The target is a halobacterial output domain-containing protein from Natrinema.

Target sequence: MTDFQNHDVDGADGGTPFVTERKSSETTVQAILRGITTVTGVDETELDPLYDAVAVEALTALVEHGDRPIRVTFGYEGHTVVVDGDGSIRIVDDPPRNPPAGSD

Starting nanobody, numbered sequentially rather than by an antibody scheme: EVQLVESGGGVVQPGGSLRLSCVASRIPVRLESMAWYRQTPGNQRDWLATISKSDNLNYADSVKGRFTVSRDNAKNTVYLQMNSLRPEDTALYYCRDQRKGYWGQGTLVTVSS

Structure prediction before any mutation:
């Protein structure tokens, strides 16, 4: 029996990352946006442009060119996005917290 | 400082209803995409519902038709109306500002007979 009257049993650490793979029919950008919309429920047209968060052409060139062990990490839409050269994309949200005074 | 404070959780019988509130400080909910999530012990937080800054509404399949997200800009508050509650809806419920990633502390909902 799970005791749901306890508070957050995972403490303050982040949850399990959402993991997906870039499909052969997608660009890296499309795969990132698909992952973000899945975990946030925010339609793609209402997201901030990805190019504000990362140099999109550089990202694409690094991770789509060859079979190199490249990993790019950047912040986007309140999540940490990790893109690997093998087509793996991980999206990690923040744990429940109060921000310190004066932080953004 | 930005704060999100959830309330309205409690114990309810299956088939019952609850309304959760998320009161925001120092962030205008009118200008943000705001969402509700829930978490059971040992599991990741599951997305449930989002009201976008353009008032588009999106729901996870598991709650579509039973839950409704809304906001009251004058009170700077986001709501989750939960109807036809089931035991599997028992969880800690969180609101989140989707752009900045701020979370509330959660409010517990228990659905049991």
């Amino acid at each position: 029996m799970t005791d749901f009257q306890n508070h957050d049993v995972d403490g303050a650490d982040g949850g399990t990352p959402f993991v997906t793979e870039r499909k052969s029919s997608e660009t890296t950008v499309q795969a990132i946006l698909r992952g973000i919309t899945t975990v946030t429920g925010v339609d793609e047209t209402e997201l901030d442009p990805l190019y504000d968060a990362v140099a999109v052409e550089a990202l694409t060139a690094l991770v789509e060119h060859g079979d190199r062990p490249i990993r790019v990490t950047f912040g986007y839409e309140g999540h940490t996005v990790v893109v690997d050269g093998d087509g793996s994309i991980r999206i990690v949200d923040d744990p429940p917290r109060n921000p310190p005074a004066g932080s953004d | 400082e930005v704060q999100l404070v959830e309330s309205g959780g409690g114990v309810v019988q299956p088939g019952g209803s609850l309304r959760l509130s998320c009161v925001a400080s120092r962030i205008p909910v009118r200008l943000e995409s705001m969402a509700w999530y829930r978490q059971t012990p040992g599991n990741q937080r599951d997305w449930l519902a989002t009201i976008s800054k353009s008032d588009n509404l999106n729901y996870a399949d598991s709650v579509k038709g039973r839950f409704t997200v809304s906001r009251d800009n004058a009170k700077n508050t986001v709501y989750l109306q939960m109807n036809s509650l089931r035991p599997e809806d028992t969880a800690l419920y969180y609101c989140r500002d989707q752009r900045k990633g701020y979370w509330g502390q959660g409010t517990l909902v228990t659905v049991s007979s």

All structures and binding effects described here are predicted by computation, and none has been measured.

## Mutant 1: R96->Y/R99->K

Both changes lie in the binder's CDR3, where R96 hydrogen bonds to the backbone of target G78 and R99 makes a backbone-to-backbone bond with the same glycine. The pair is strongly disfavored by the calculation, and the starting design remains the current lead. No reliable binding pose emerges. Lysine keeps the charge and backbone of arginine, so tyrosine at 96 is the likelier cause, although neither change is tested alone.

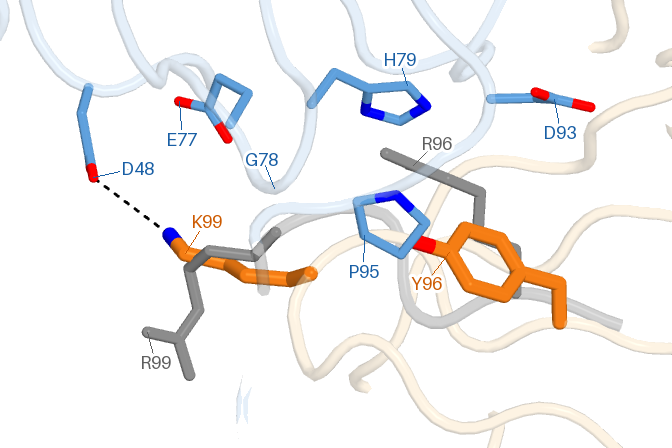
R96->Y/R99->K near target D48, E77, G78 and D93, with old side chains gray, new ones orange and target residues blue. These views use one predicted model apiece and draw its polar contacts as dashes; the text follows the consensus of the predictions, so the two can differ.

## Mutant 2: N58->W/Q98->Y

Binder N58, in CDR2, hydrogen bonds to target D43 and the G41 backbone. Binder Q98, in CDR3, bonds to the backbone of target T40 and rests against T40 and V42. The calculation strongly disfavors this mutant and cannot place it convincingly on the target. Two large aromatic rings may not fit against this closely held stretch of chain.

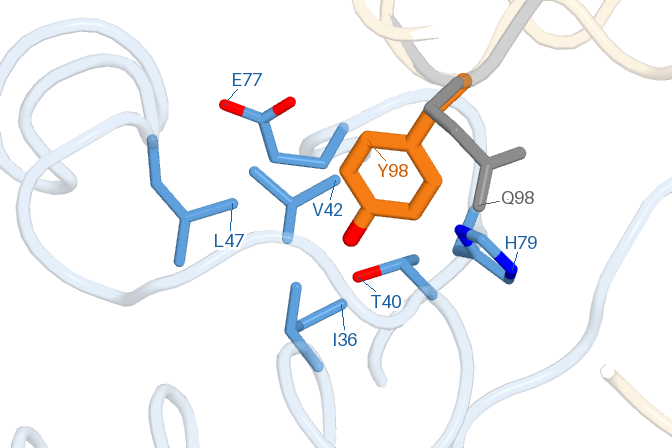
Q98->Y overlaid on the earlier pose, with target T40, V42, E77 and H79.

## Mutant 3: S52->I

The small CDR2 residue S52 hydrogen bonds to target E46. Isoleucine here is strongly disfavored, and the model finds no dependable pose. A branched, nonpolar side chain probably crowds the space where the loop receives the glutamate.

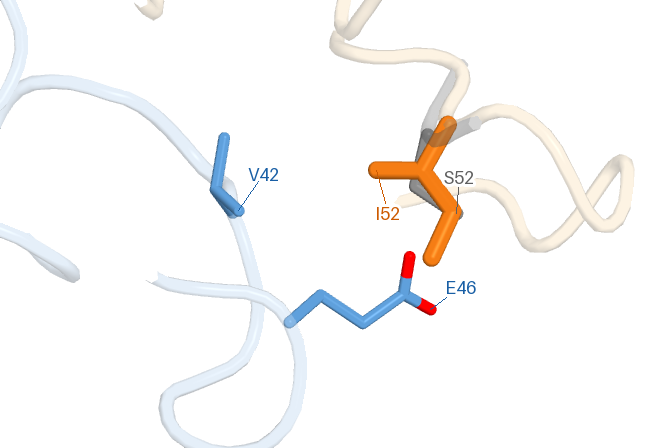
S52->I overlaid on the earlier pose, beside target V42 and E46.

## Mutant 4: S33->N

In CDR1, binder S33 only grazes target V42. The change is favored by the calculation, and this mutant becomes the current lead. N33 lies against V42 and hydrogen bonds to the backbone of target E46, while binder S54 gives up its backbone bond to E46. The slightly longer polar side chain appears to span a gap that serine leaves open.

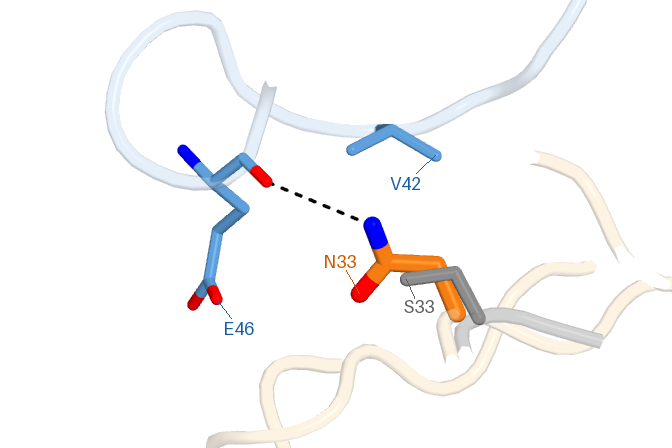
S33->N with target V42 and E46.

## Mutant 5: N33->K/S54->I

Binder N33 contacts target V42 and the E46 backbone, and S54, in CDR2, hydrogen bonds to E46. Replacing both is strongly disfavored, leaving no credible pose. Lysine may be too long for the gap at 33, and isoleucine offers the glutamate no side-chain hydrogen bond, but their effects cannot be separated.

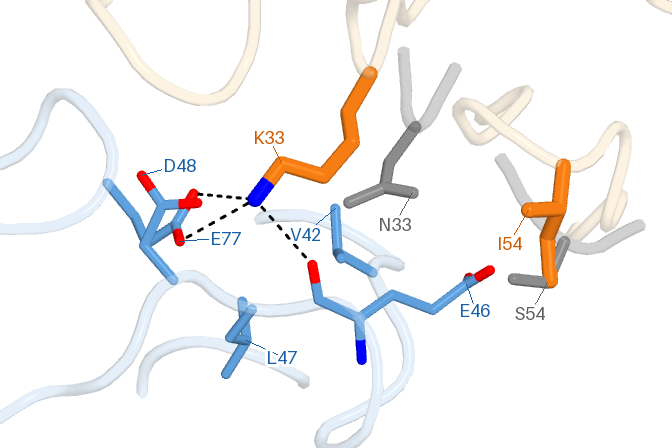
N33->K/S54->I near target V42, E46, L47 and D48.

## Mutant 6: N33->P

This change also replaces the binder asparagine that touches target V42 and bonds to the E46 backbone. The calculation disfavors it by a wide margin. P33 still meets V42 but cannot donate a hydrogen bond, and the pose shifts. Binder K53 and N56 lose their bonds to target E46, and binder R99 loses its bond to target G78. Such widespread losses suggest that proline disturbs how the loops sit.

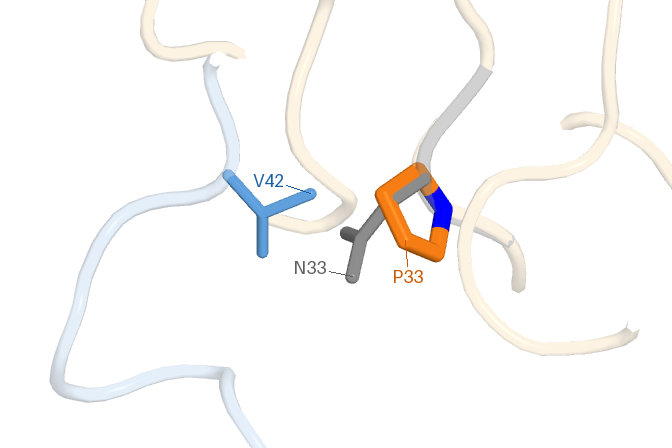
N33->P beside target V42, with the old binder overlaid on the new pose.

## Mutant 7: S52->L/S54->N

Both binder serines hydrogen bond to target E46, and S52 also sits against it. The mutant is disfavored by the calculation. In a shifted pose, L52 lies on target V42 and D43, N54 scarcely reaches E46, and binder N33, K53 and N56 all lose their bonds to that residue. A few new packing contacts elsewhere do not compensate. As with isoleucine, bulk at 52 plausibly displaces the glutamate, though N54 may contribute.

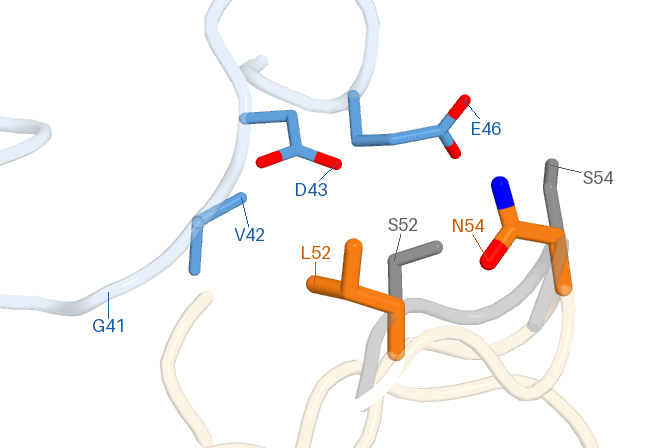
S52->L/S54->N with target G41, V42, D43 and E46.

## Mutant 8: N33->P/L57->T

The replacement of binder N33, which contacts target V42 and E46, is paired with a change at CDR2 residue L57, which has no lasting target contact. The result is strongly disfavored. The nanobody adopts a different pose, with P33 against target G41 and V42 and T57 still making no consistent contact. Proline alone is similarly costly and probably accounts for the outcome.

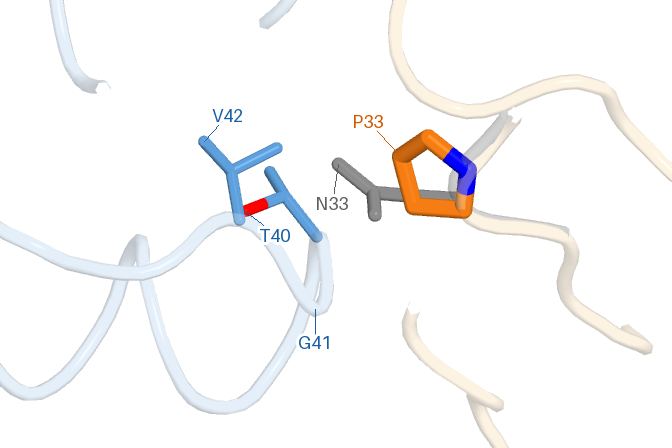
N33->P near target T40, G41 and V42, with the old binder overlaid on the new pose.

## Mutant 9: Q98->V/G101->V

In CDR3, binder Q98 contacts target T40 and V42 and bonds to the T40 backbone, while G101 just brushes target G78. The calculation favors the two valines, and both are carried forward in the current lead.

V98 keeps the packing without the hydrogen bond. V101 nestles against target G78, D94 and P96 and forms a backbone-to-backbone bond with target R97. Binder W47, N58 and R99 gain packing on target V39, G41 and E77, respectively, although binder N33 and K53 lose their bonds to the E46 backbone. Filling the space beside the target's proline-rich tail may explain the gain, but neither valine is isolated.

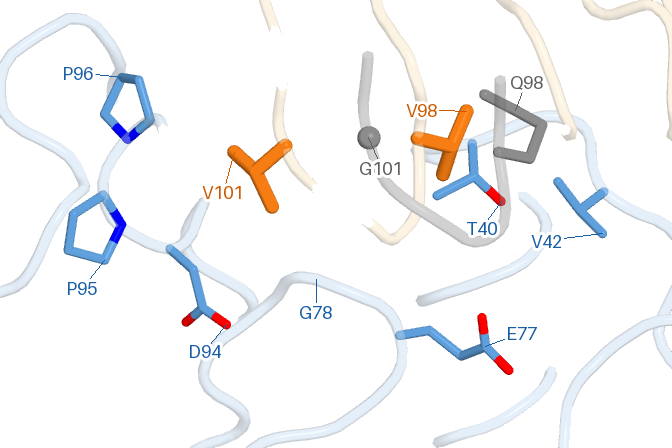
Q98->V/G101->V with target T40, V42, G78, D94 and P96.

## Mutant 10: T50->S/Y102->S

Binder T50, in CDR2, bonds to the backbone of target T40 and touches G41. Binder Y102, in CDR3, lies against target R97 and N98. This combination is disfavored. S50 preserves both contacts, whereas S102 loses hold of the target, and binder V101 leaves target D94. Hydrogen bonds elsewhere are both gained and lost. Removal of the aromatic ring seems the likelier cause.

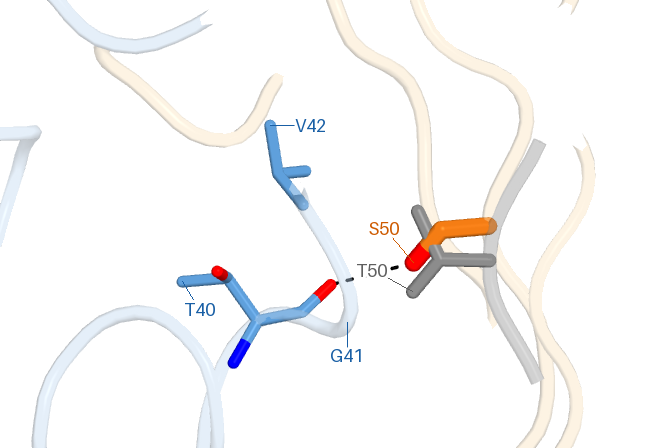
T50->S with target T40, G41 and V42.

## Mutant 11: S52->G/R99->K

Binder S52 hydrogen bonds to target E46, while binder R99 now forms a salt bridge with target D48 and rests on E77. The mutant is favored by the calculation and takes over as the current lead.

K99 retains both contacts, and G52 hardly touches E46. Binder N33 regains its bond to the E46 backbone, K53 settles against E46, and T50 reaches target V42. Bonds from binder S54 to E46 and from N58 to target D43 are lost. Glycine may let CDR2 close around the glutamate, implying that space at 52 matters more than a hydroxyl, though the lysine could share the credit. Its acceptance here also points to R96->Y as the problem in mutant 1.

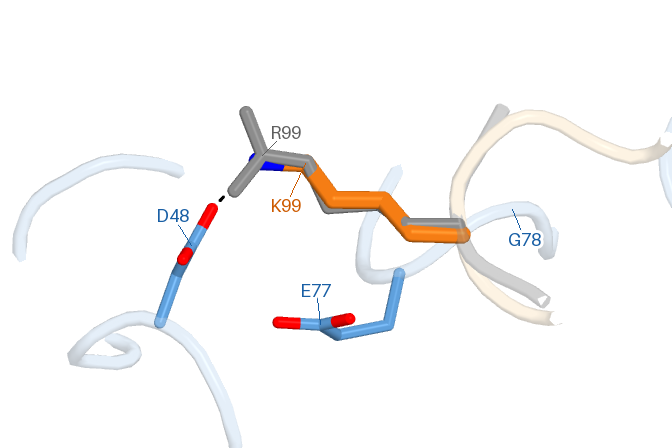
R99->K with target D48, E77 and G78.

## Mutant 12: Y102->R

The ring of binder Y102 lies against target R97 and N98. The calculation disfavors arginine in its place. R102 makes no persistent contact, and neighboring V101 loses its packing on target P96 and its backbone bond to target R97. CDR2 exchanges some bonds around target D43 and E46. A flexible, positive side chain is probably a poor substitute for a flat ring beside the target's own arginine.

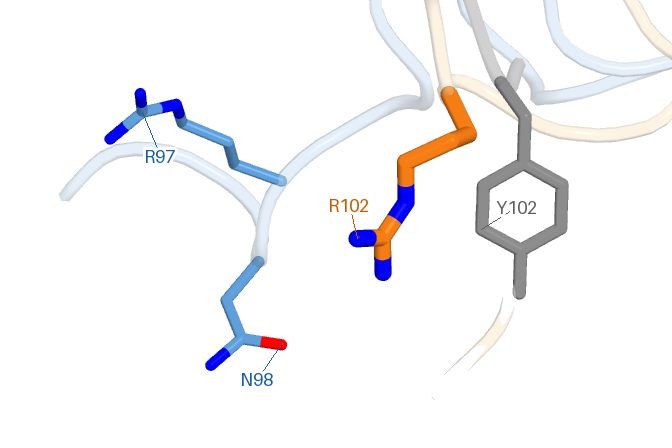
Y102->R beside target R97 and N98.

## Mutant 13: S54->K

Binder S54 now touches target E46 and bonds to it through its own backbone. Lysine is neither favored nor disfavored, so the current lead keeps serine. K54 preserves both contacts and adds a hydrogen bond to the backbone of target T45. The backbone interaction may be what counts in this lead, since the extra bond brings no clear predicted benefit.

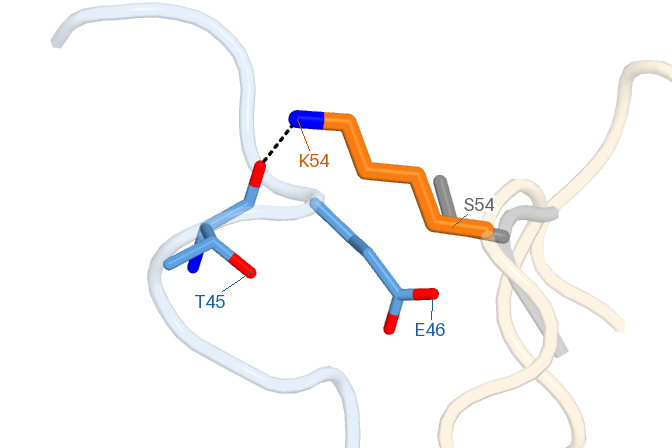
S54->K with target T45 and E46.

## Mutant 14: K53->Q/Y102->W

Binder K53, in CDR2, rests on target E46, and Y102 on target R97 and N98. The pair is disfavored by the calculation. Both replacements keep this packing, Q53 adds a backbone bond to E46, and W102 bonds to the R97 backbone. Binder N56 and N58 also gain bonds to target D43, but binder V101 loses target P96. The contacts do not readily explain the result. The larger ring may displace V101, or the positive charge at 53 may be missed.

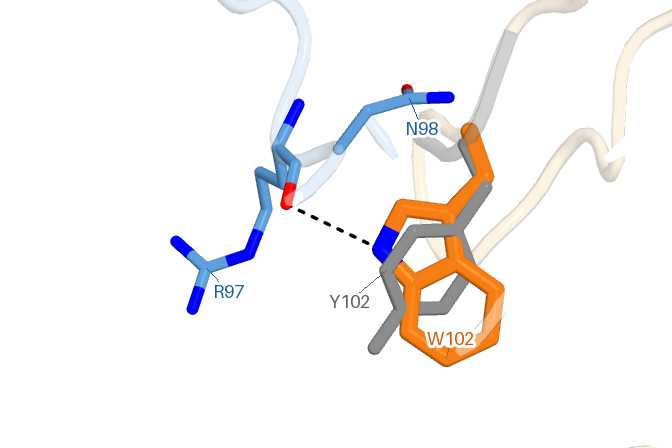
Y102->W beside target R97 and N98.

## Mutant 15: A35->S/N58->D

Binder A35, in CDR1, makes marginal contact with target T40, and N58 lies against target G41 and bonds to its backbone. The calculation strongly disfavors the mutant. S35 gains a bond to the T40 backbone, but D58 all but leaves G41. The pose shifts, CDR2 contacts with target E46 rearrange, and binder N56 comes away from target D43. Aspartate lacks the amide donor of asparagine and may be repelled by D43, making it the more plausible cause.

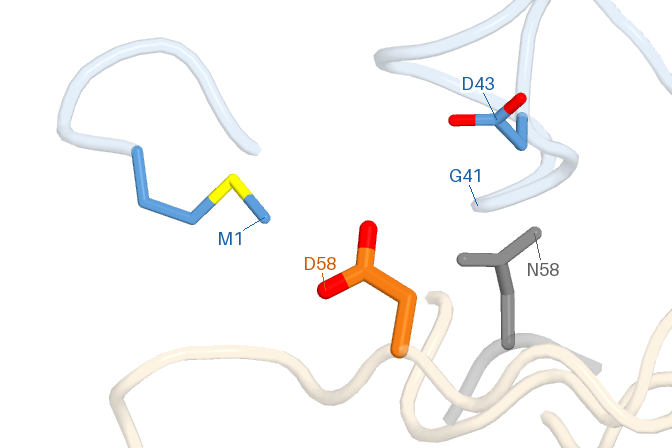
N58->D near target G41 and D43.

## Mutant 16: D55->N/Y102->F

Binder D55, in CDR2, bonds to target E46 through its backbone, and Y102 contacts target R97 and N98. The calculation is indifferent to this pair, and the current lead stands. Both replacements keep those contacts, and binder K99 adds packing on target D48. Neither the charge at 55 nor the hydroxyl at 102 appears essential.

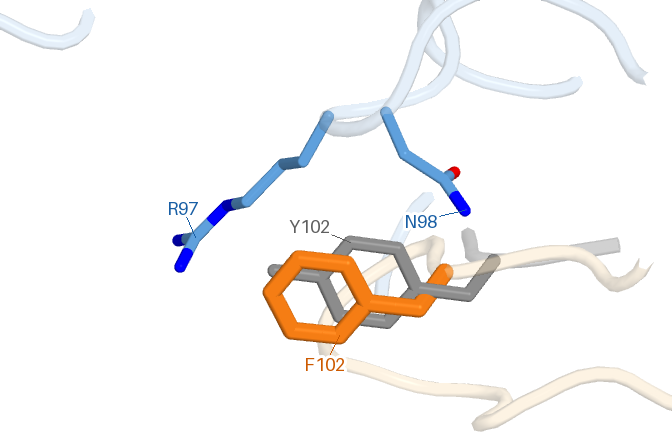
Y102->F beside target R97 and N98.

## The resulting design

The best design is mutant 11, which carries S33->N/S52->G/Q98->V/R99->K/G101->V. It is strongly favored over the starting nanobody by the calculation, and its interface is predicted with confidence.

Final sequence: EVQLVESGGGVVQPGGSLRLSCVASRIPVRLENMAWYRQTPGNQRDWLATIGKSDNLNYADSVKGRFTVSRDNAKNTVYLQMNSLRPEDTALYYCRDVKKVYWGQGTLVTVSS

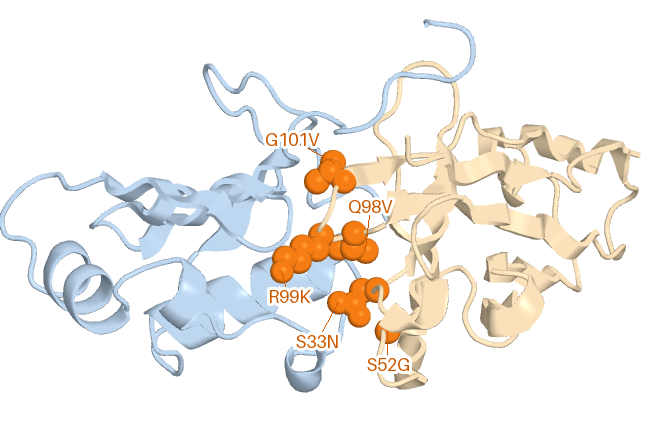
The whole final complex, with the target pale blue, the binder pale orange and side chains that differ from the start as orange spheres.

## What the predictions favor

Along target V39 to V42, the predictions favor backbone hydrogen bonds from binder Y37, W47, T50 and N58, with compact packing from V98. Around target E46, they favor asparagine at binder position 33 and a very small residue at 52, which lets binder residues 53 to 56 gather around the glutamate, largely through backbone bonds. Positions 54 and 55 tolerate some variation.

In CDR3, the preferred design has positive side chains facing target acids: binder R96 pairs with D93 and bonds to the G78 backbone, and binder K99 pairs with D48. The target's tail, from D94 to N98, is best met by binder V101, tyrosine or phenylalanine at 102, and framework W103.

The clearest changes to avoid are proline at binder position 33, bulky nonpolar residues at 52 and loss of the ring at 102. Tyrosine at 96 or 98, tryptophan at 58 or 102 and aspartate at 58 are also suspect, although each appears only alongside another change. Additional hydrogen bonds do not by themselves improve predicted binding, and the favored mutants are those that appear to fit more closely while preserving the pose.